An antibody Fv against a sigma factor region 4 domain from Sphingobium baderi

The target is an RNA polymerase sigma factor 70 region 4 type 2 domain-containing protein from Sphingobium baderi. Its site is largely helical, with adjoining loops, and presents aromatic and aliphatic side chains among several arginines. The binder is an antibody Fv.

Target sequence: MKSPVMSLPEDEDWDALFDLPHLTQRAYYLHRRNRLTVEQAAQRLGITREQADSYIRIAHRHVVAPYVN

Starting design: VH: EVQLVESGGGLVQPGKSLKLSCEASGFTFSNYAMHWVRQAPGRGLESVAYIYDDGRTTKYADAVKGRFTVSRDNAKNLLFLQMNILKSEDTAMYYCARENRGLDYWGQGTMVTVSS VL: DIQMTQSPSSLPASLGDRVTINCQASQDIGRFVNWYQQKPGKAPKLLIYYARPSNDGVPSRFSGSGSGRDSSFTISSLESEDIGSYYCQQDLEVPLTFGPGTKLEIK

Numbering is sequential along each chain. Binder residues are marked heavy or light, and all others belong to the target. Initially, the light chain covers the helical face bearing Q25, R26, Y29 and L30, heavy CDR-H3 lies beside H22, and CDR-H2 meets the stretch from Q43 to Q51. All structures and binding outcomes described here come from computation rather than measurement.

1. The replacement heavy Y52->F, in CDR-H2, is predicted to favor binding to the target. The tyrosine rests against target I47 and Q51 and forms a hydrogen bond with the latter. Phenylalanine gives up that bond but keeps both neighbors and also reaches L23, which suggests that this partly aliphatic patch suits a plain ring better than a hydroxylated one. The mutant becomes the running best.

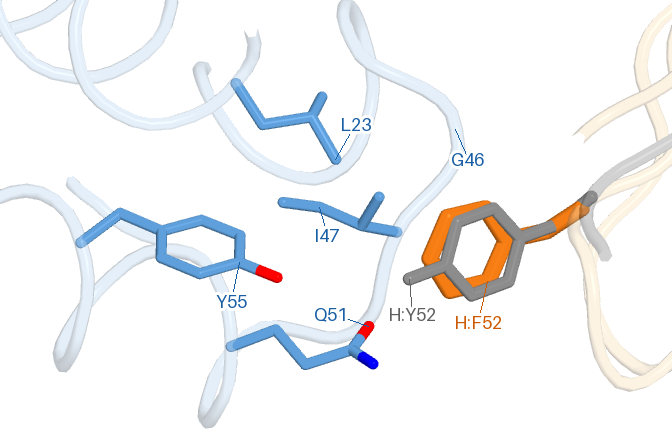
Heavy Y52->F, with the old side chain in gray, the new one in orange and target residues, including L23, I47 and Q51, in blue. Each close-up shows one of several predicted models, with close polar atoms joined by dashes; the discussion ignores those that don't recur across predictions.

2. With light L92->V in place, predicted binding is far weaker than for the running best. This CDR-L3 leucine lies against target R26, Y29 and L30, and its backbone forms a hydrogen bond with R26. Valine retains only Y29 and L30, while light D28 and light F32 also lose contacts. The shorter, beta-branched side chain probably fills the space poorly, and new hydrogen bonds elsewhere do not compensate.

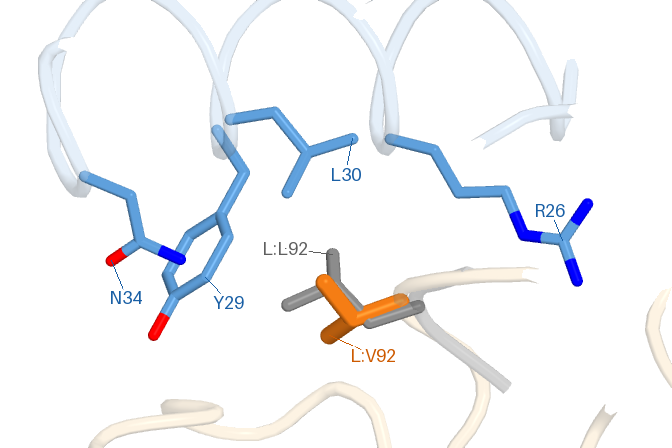
Light L92->V beside target R26, Y29, L30 and N34.

3. Introducing light L92->E is expected to lower binding sharply. The mutant cannot be placed reliably on the target, so its contacts are unknown. Although glutamate might seem a natural partner for target R26, a plausible difficulty is that it puts a charge where leucine meets the nonpolar surfaces of Y29 and L30.

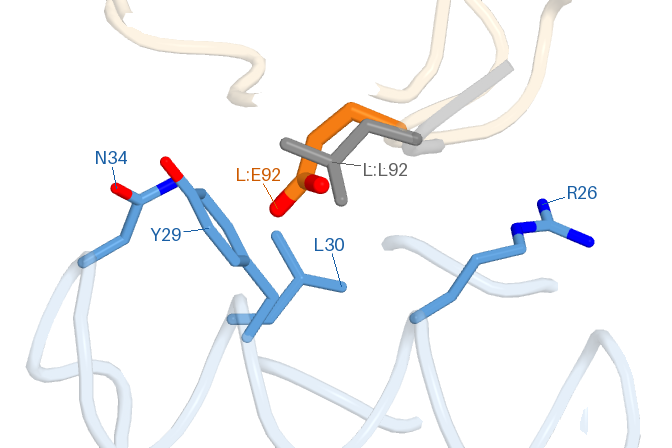
Light L92->E, superimposed on the earlier design's pose, with target R26, Y29 and L30.

4. Were the binder to take on light R52->K, the predicted result would be essentially no change in binding. Arginine and lysine at this CDR-L2 position both lean on target F18, and either long, positively charged side chain appears adequate. The replacement is not carried forward.

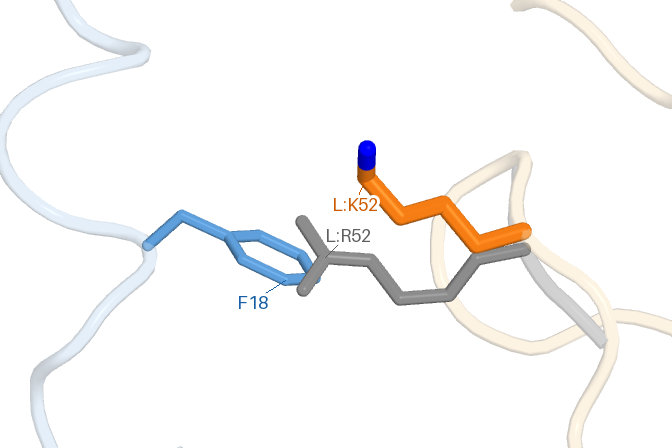
Light R52->K next to target F18.

5. The mutant combining heavy K59->T and light I29->W performs worse in the prediction than the running best. Heavy K59 forms a hydrogen bond with the backbone of target Q43 and touches G46, whereas the shorter threonine makes no lasting contact. Light W29, like the isoleucine, only grazes target Y29. Contacts with L23, H22 and R26 also lapse elsewhere. Lost reach or added bulk could be responsible, but the two are not separated.

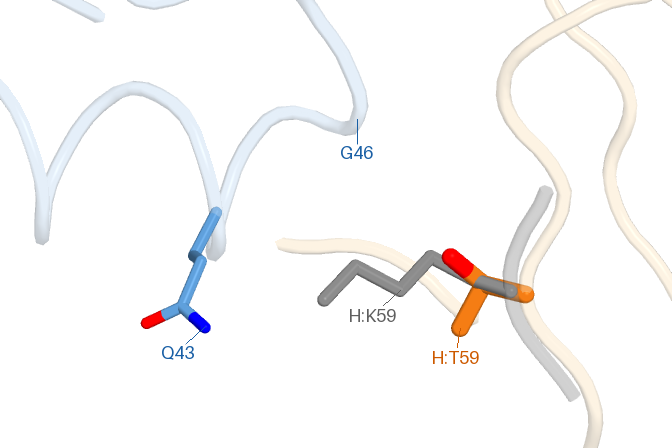
Heavy K59->T with target Q43 and G46.

6. The mutant carrying heavy Y50->T and light L96->D is modelled as a compromised binder. Heavy Y50 lies on target G46 and forms hydrogen bonds with the backbone of L45 and G46, none of which threonine preserves. Light D96 turns a marginal contact with R26 into a salt bridge, and several light-chain hydrogen bonds rearrange. Losing the tyrosine may outweigh the new charge pair, although burying an aspartate could carry its own cost.

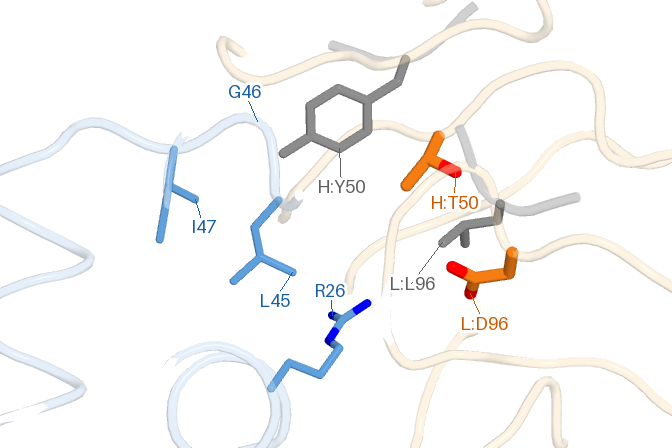
Heavy Y50->T and light L96->D with target R26, L45, G46 and I47.

7. Together, light D28->E and light L92->V are predicted to disfavor binding strongly. In the running best, light D28 in CDR-L1 forms a salt bridge with target R33 and hydrogen bonds with Y29 and, through its backbone, N34. No dependable complex emerges for the mutant. Since the valine is already very damaging alone, little can be inferred about lengthening the acid.

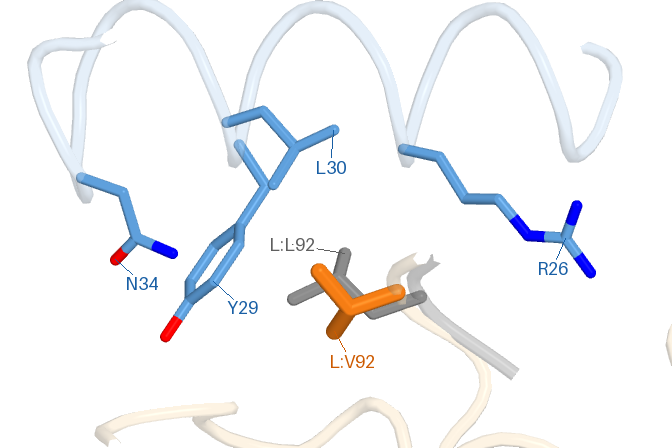
Light L92->V among target R26, Y29, L30 and N34.

8. With light L92->F in place, computed binding is much weaker than for the running best. The model finds no convincing arrangement to compare with leucine's fit against target R26, Y29 and L30. Hydrophobicity alone seems insufficient here: both the smaller valine and the larger, flatter phenylalanine fare badly, pointing to a requirement for shape.

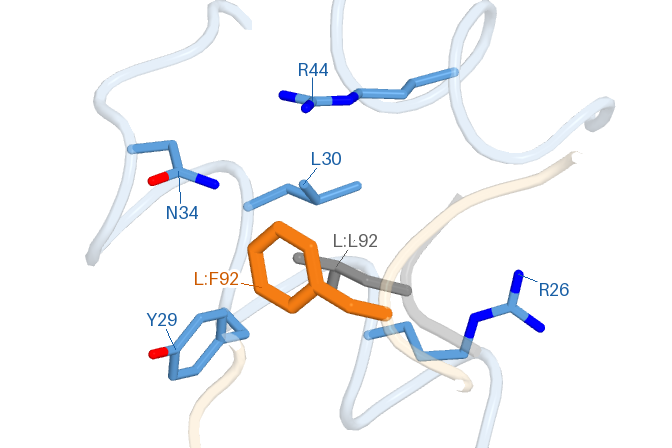
Light L92->F with target R26, Y29, L30, N34 and R44.

9. Introducing light R52->K with light L92->Y is predicted to lower binding greatly. The original residues touch target F18 and the surface around Y29, respectively, but the mutant's placement is too uncertain to assign new contacts. The lysine is neutral alone, so the tyrosine is the likelier cause, consistent with the poor result for phenylalanine.

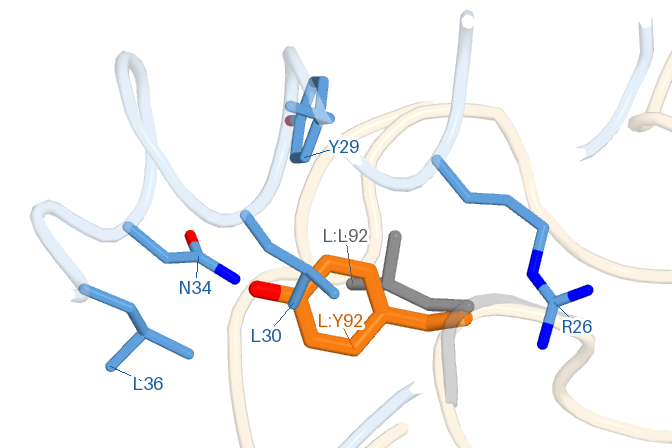
Light L92->Y, overlaid on the earlier design's pose, near target R26, Y29, L30 and L36.

10. Were the binder to adopt heavy N100->D and light R52->K, no appreciable change in binding would be expected. Neither asparagine nor aspartate at this CDR-H3 position engages the target steadily, and light K52 keeps the contact with F18. Heavy T57 gains a hydrogen bond to the G46 backbone and a contact with I47, without evident benefit. Neither replacement is retained.

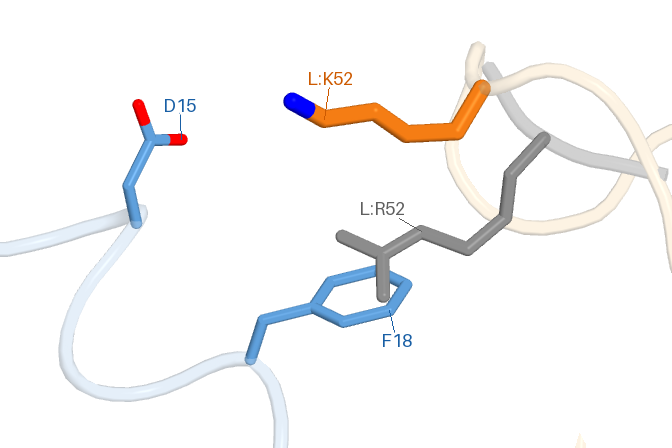
Light R52->K near target D15 and F18, with the old binder superimposed on the new pose.

11. Against the target, the mutant with light F32->I and light L96->I is predicted to perform far worse than the running best. The ring of light F32 in CDR-L1 spans target Q25, R26 and Y29, while isoleucine reaches only Y29. Light position 96 brushes R26 both before and after. Hydrogen bonds to G46 and R26 disappear elsewhere as others form. Loss of the broad aromatic surface is a reasonable explanation, though neither replacement is tested alone.

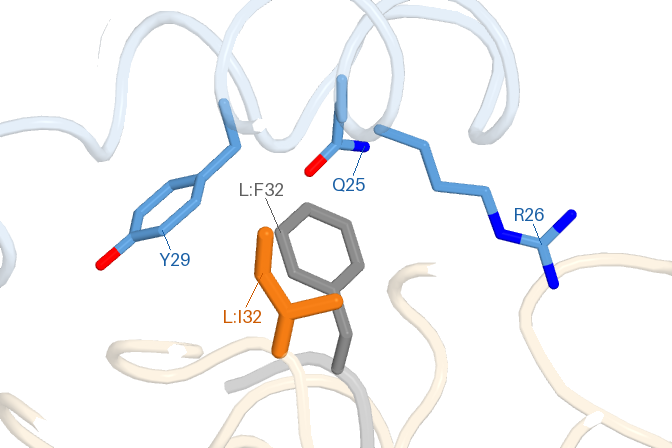
Light F32->I against target Q25, R26 and Y29.

12. The mutant bearing heavy T57->N and light R31->H behaves computationally as an improved binder. Heavy N57 stays against target G46 and adds a hydrogen bond to its backbone. Light R31 touches F18 in the running best; histidine keeps that contact, reaches L17 and forms a hydrogen bond with Q25. Nearby, light Y50 engages Q25 and light R52 pairs with D15, although light L92 loses its hold on R26. Better polar matching on both sides of the site may explain the gain, which cannot be assigned to either replacement. Both enter the running best.

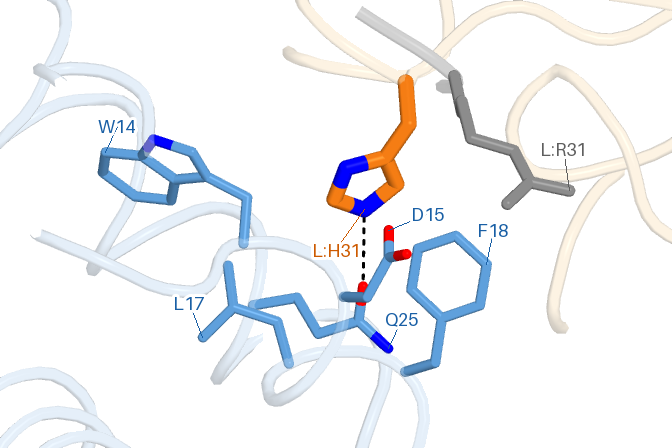
Light R31->H with target W14, D15, L17, F18 and Q25.

13. The pair light D28->V and light L92->D strongly disfavors binding in the prediction. No trustworthy structure is obtained for this mutant. Chemically, valine cannot reproduce the aspartate's salt bridge with target R33, and the new aspartate would put a charge against Y29 and L30, as the unfavorable glutamate would. Either replacement could contribute.

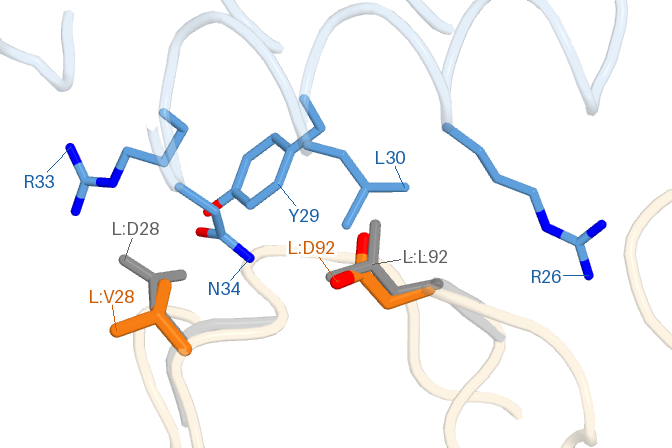
Light L92->D and light D28->V, placed on the earlier design's pose, with target Y29, L30, R33 and N34.

14. With heavy D53->I and light D91->K in place, predicted binding is stronger than for the running best. Heavy D53 has no stable target contact, and isoleucine only skims Q51. Light K91 preserves the aspartate's hydrogen bonding to H22 and its backbone bond to R26, but exchanges a salt bridge with R26 for a nearby like charge. Light L92 recovers its backbone bond to R26, while contacts with L23, G46 and N34 are lost elsewhere. These contacts do not readily explain the improvement, and neither replacement is isolated. Both are carried forward.

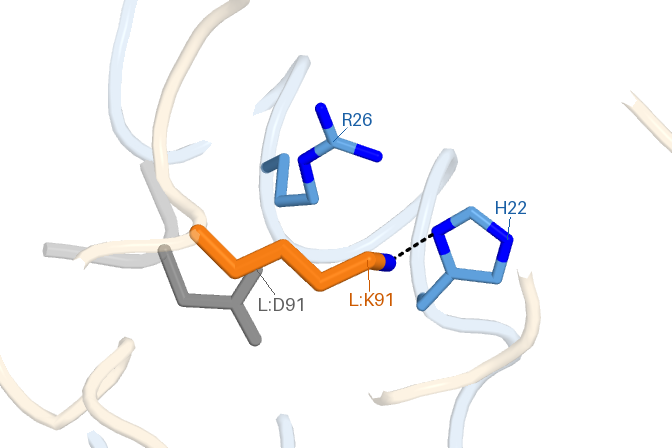
Light D91->K beside target H22 and R26.

15. Introducing heavy R56->S and heavy R101->K is expected to leave binding intact. Heavy position 56 has no persistent contact in either form. In CDR-H3, heavy R101 forms a hydrogen bond with the backbone of target L20, whereas lysine merely brushes H22. That bond appears dispensable, or is offset by a new one between light Y50 and Q25. The running best is unchanged.

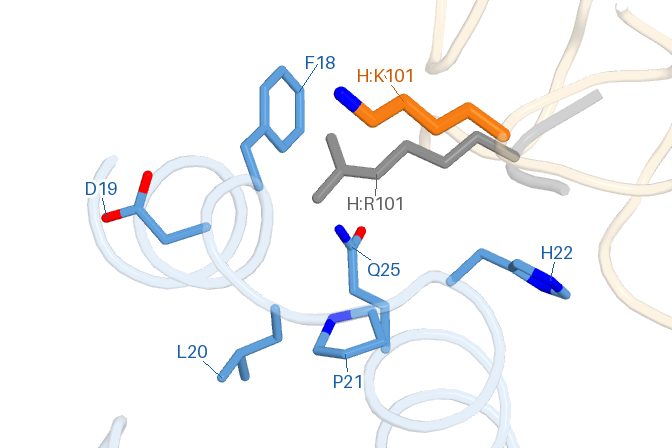
Heavy R101->K with target L20, P21, H22 and neighboring residues.

16. Were the binder to take on heavy T58->S, modelled binding would stay about the same. Neither residue makes sustained contact with the target, so removing a methyl group at this CDR-H2 position plausibly matters little. The threonine is kept.

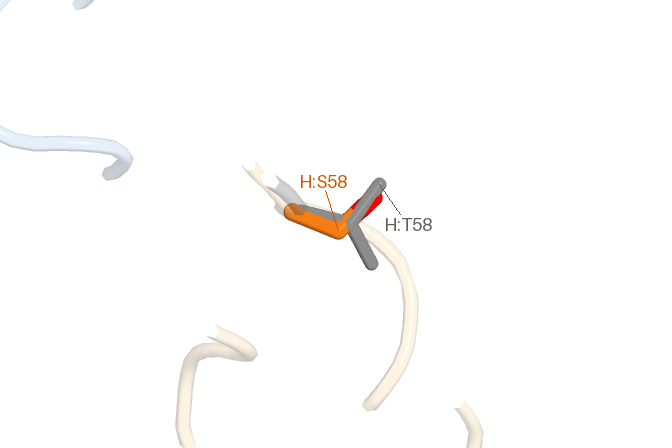
Heavy T58->S, with no target residue near enough to be drawn.

17. The mutant with heavy R101->Y and light R52->K is predicted to perform on par with the running best. Tyrosine maintains the hydrogen bond to the target L20 backbone and settles against P21 and H22. Light K52 contacts F18 in place of the arginine's salt bridge with D15, and light P53 leaves F18. Gains and losses may cancel, or both positions may simply be tolerant. The pair is not adopted.

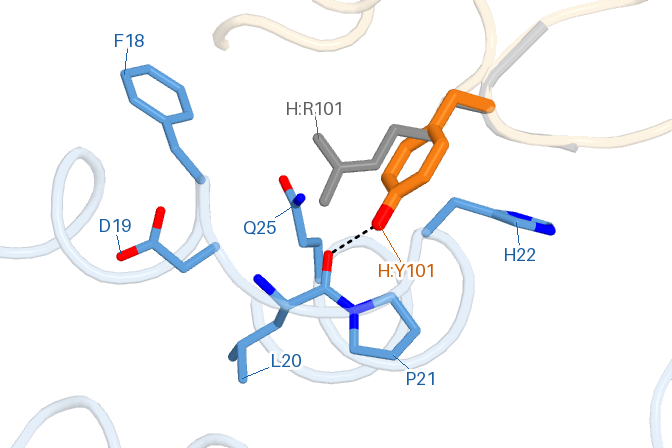
Heavy R101->Y near target F18, L20, P21 and H22.

18. The light V33->L mutant is modelled as a binder equivalent to the running best. Neither side chain at this CDR-L1 position holds a contact with the target, and the extra carbon is apparently accommodated. The valine remains.

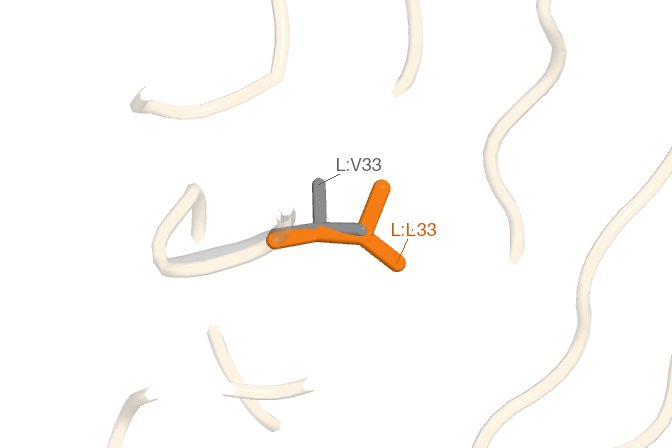
Light V33->L, with no target residue within drawing distance.

The best design overall is mutant 14, which carries heavy Y52->F, D53->I and T57->N together with light R31->H and D91->K. Its predicted binding is far better than that of the starting design, and its interface is modelled with moderate confidence.

Final design: VH: EVQLVESGGGLVQPGKSLKLSCEASGFTFSNYAMHWVRQAPGRGLESVAYIFIDGRNTKYADAVKGRFTVSRDNAKNLLFLQMNILKSEDTAMYYCARENRGLDYWGQGTMVTVSS VL: DIQMTQSPSSLPASLGDRVTINCQASQDIGHFVNWYQQKPGKAPKLLIYYARPSNDGVPSRFSGSGSGRDSSFTISSLESEDIGSYYCQQKLEVPLTFGPGTKLEIK

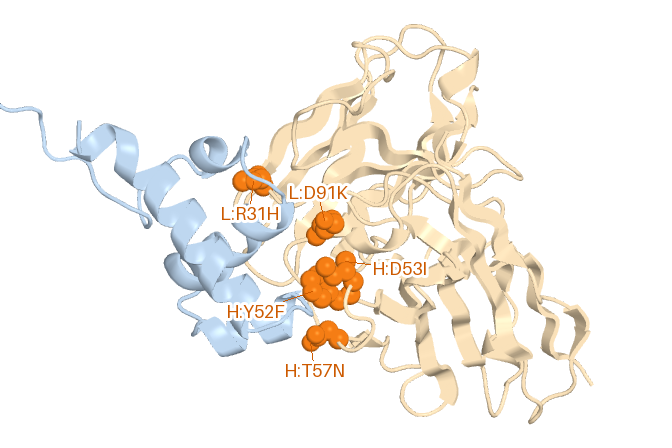
The whole final complex, with the target in pale blue, the binder in pale orange and side chains that differ from the start as orange spheres.

The predictions favor a binder that fits closely against the target helix bearing Q25, R26, Y29 and L30. The clearest preference is for leucine at light 92, where smaller, aromatic and acidic alternatives all accompany large losses. An aromatic ring at light 32 also appears valuable, on the evidence of a paired replacement. Light D28 and light E93 supply acids for target R33 and R44, and light V94 bonds to the R44 backbone, although their individual contributions are untested.

Around the target's G46 loop, the predictions favor a nonpolar phenylalanine at heavy 52 and side chains long enough to form hydrogen bonds with exposed backbone, as heavy Y50 and heavy K59 do. Heavy N57 with light H31, and heavy I53 with light K91, are supported only as pairs. There is more latitude at light 52, which accepts arginine or lysine, and at heavy 101, where mutants containing lysine or tyrosine hold level.

The changes to avoid are replacing light L92 and, less certainly, shortening light F32, heavy Y50 or heavy K59. Charge matching alone is a poor guide near target R26: a mutant that gains a salt bridge there is predicted to bind worse, and one that gives up such a bridge is predicted to bind better.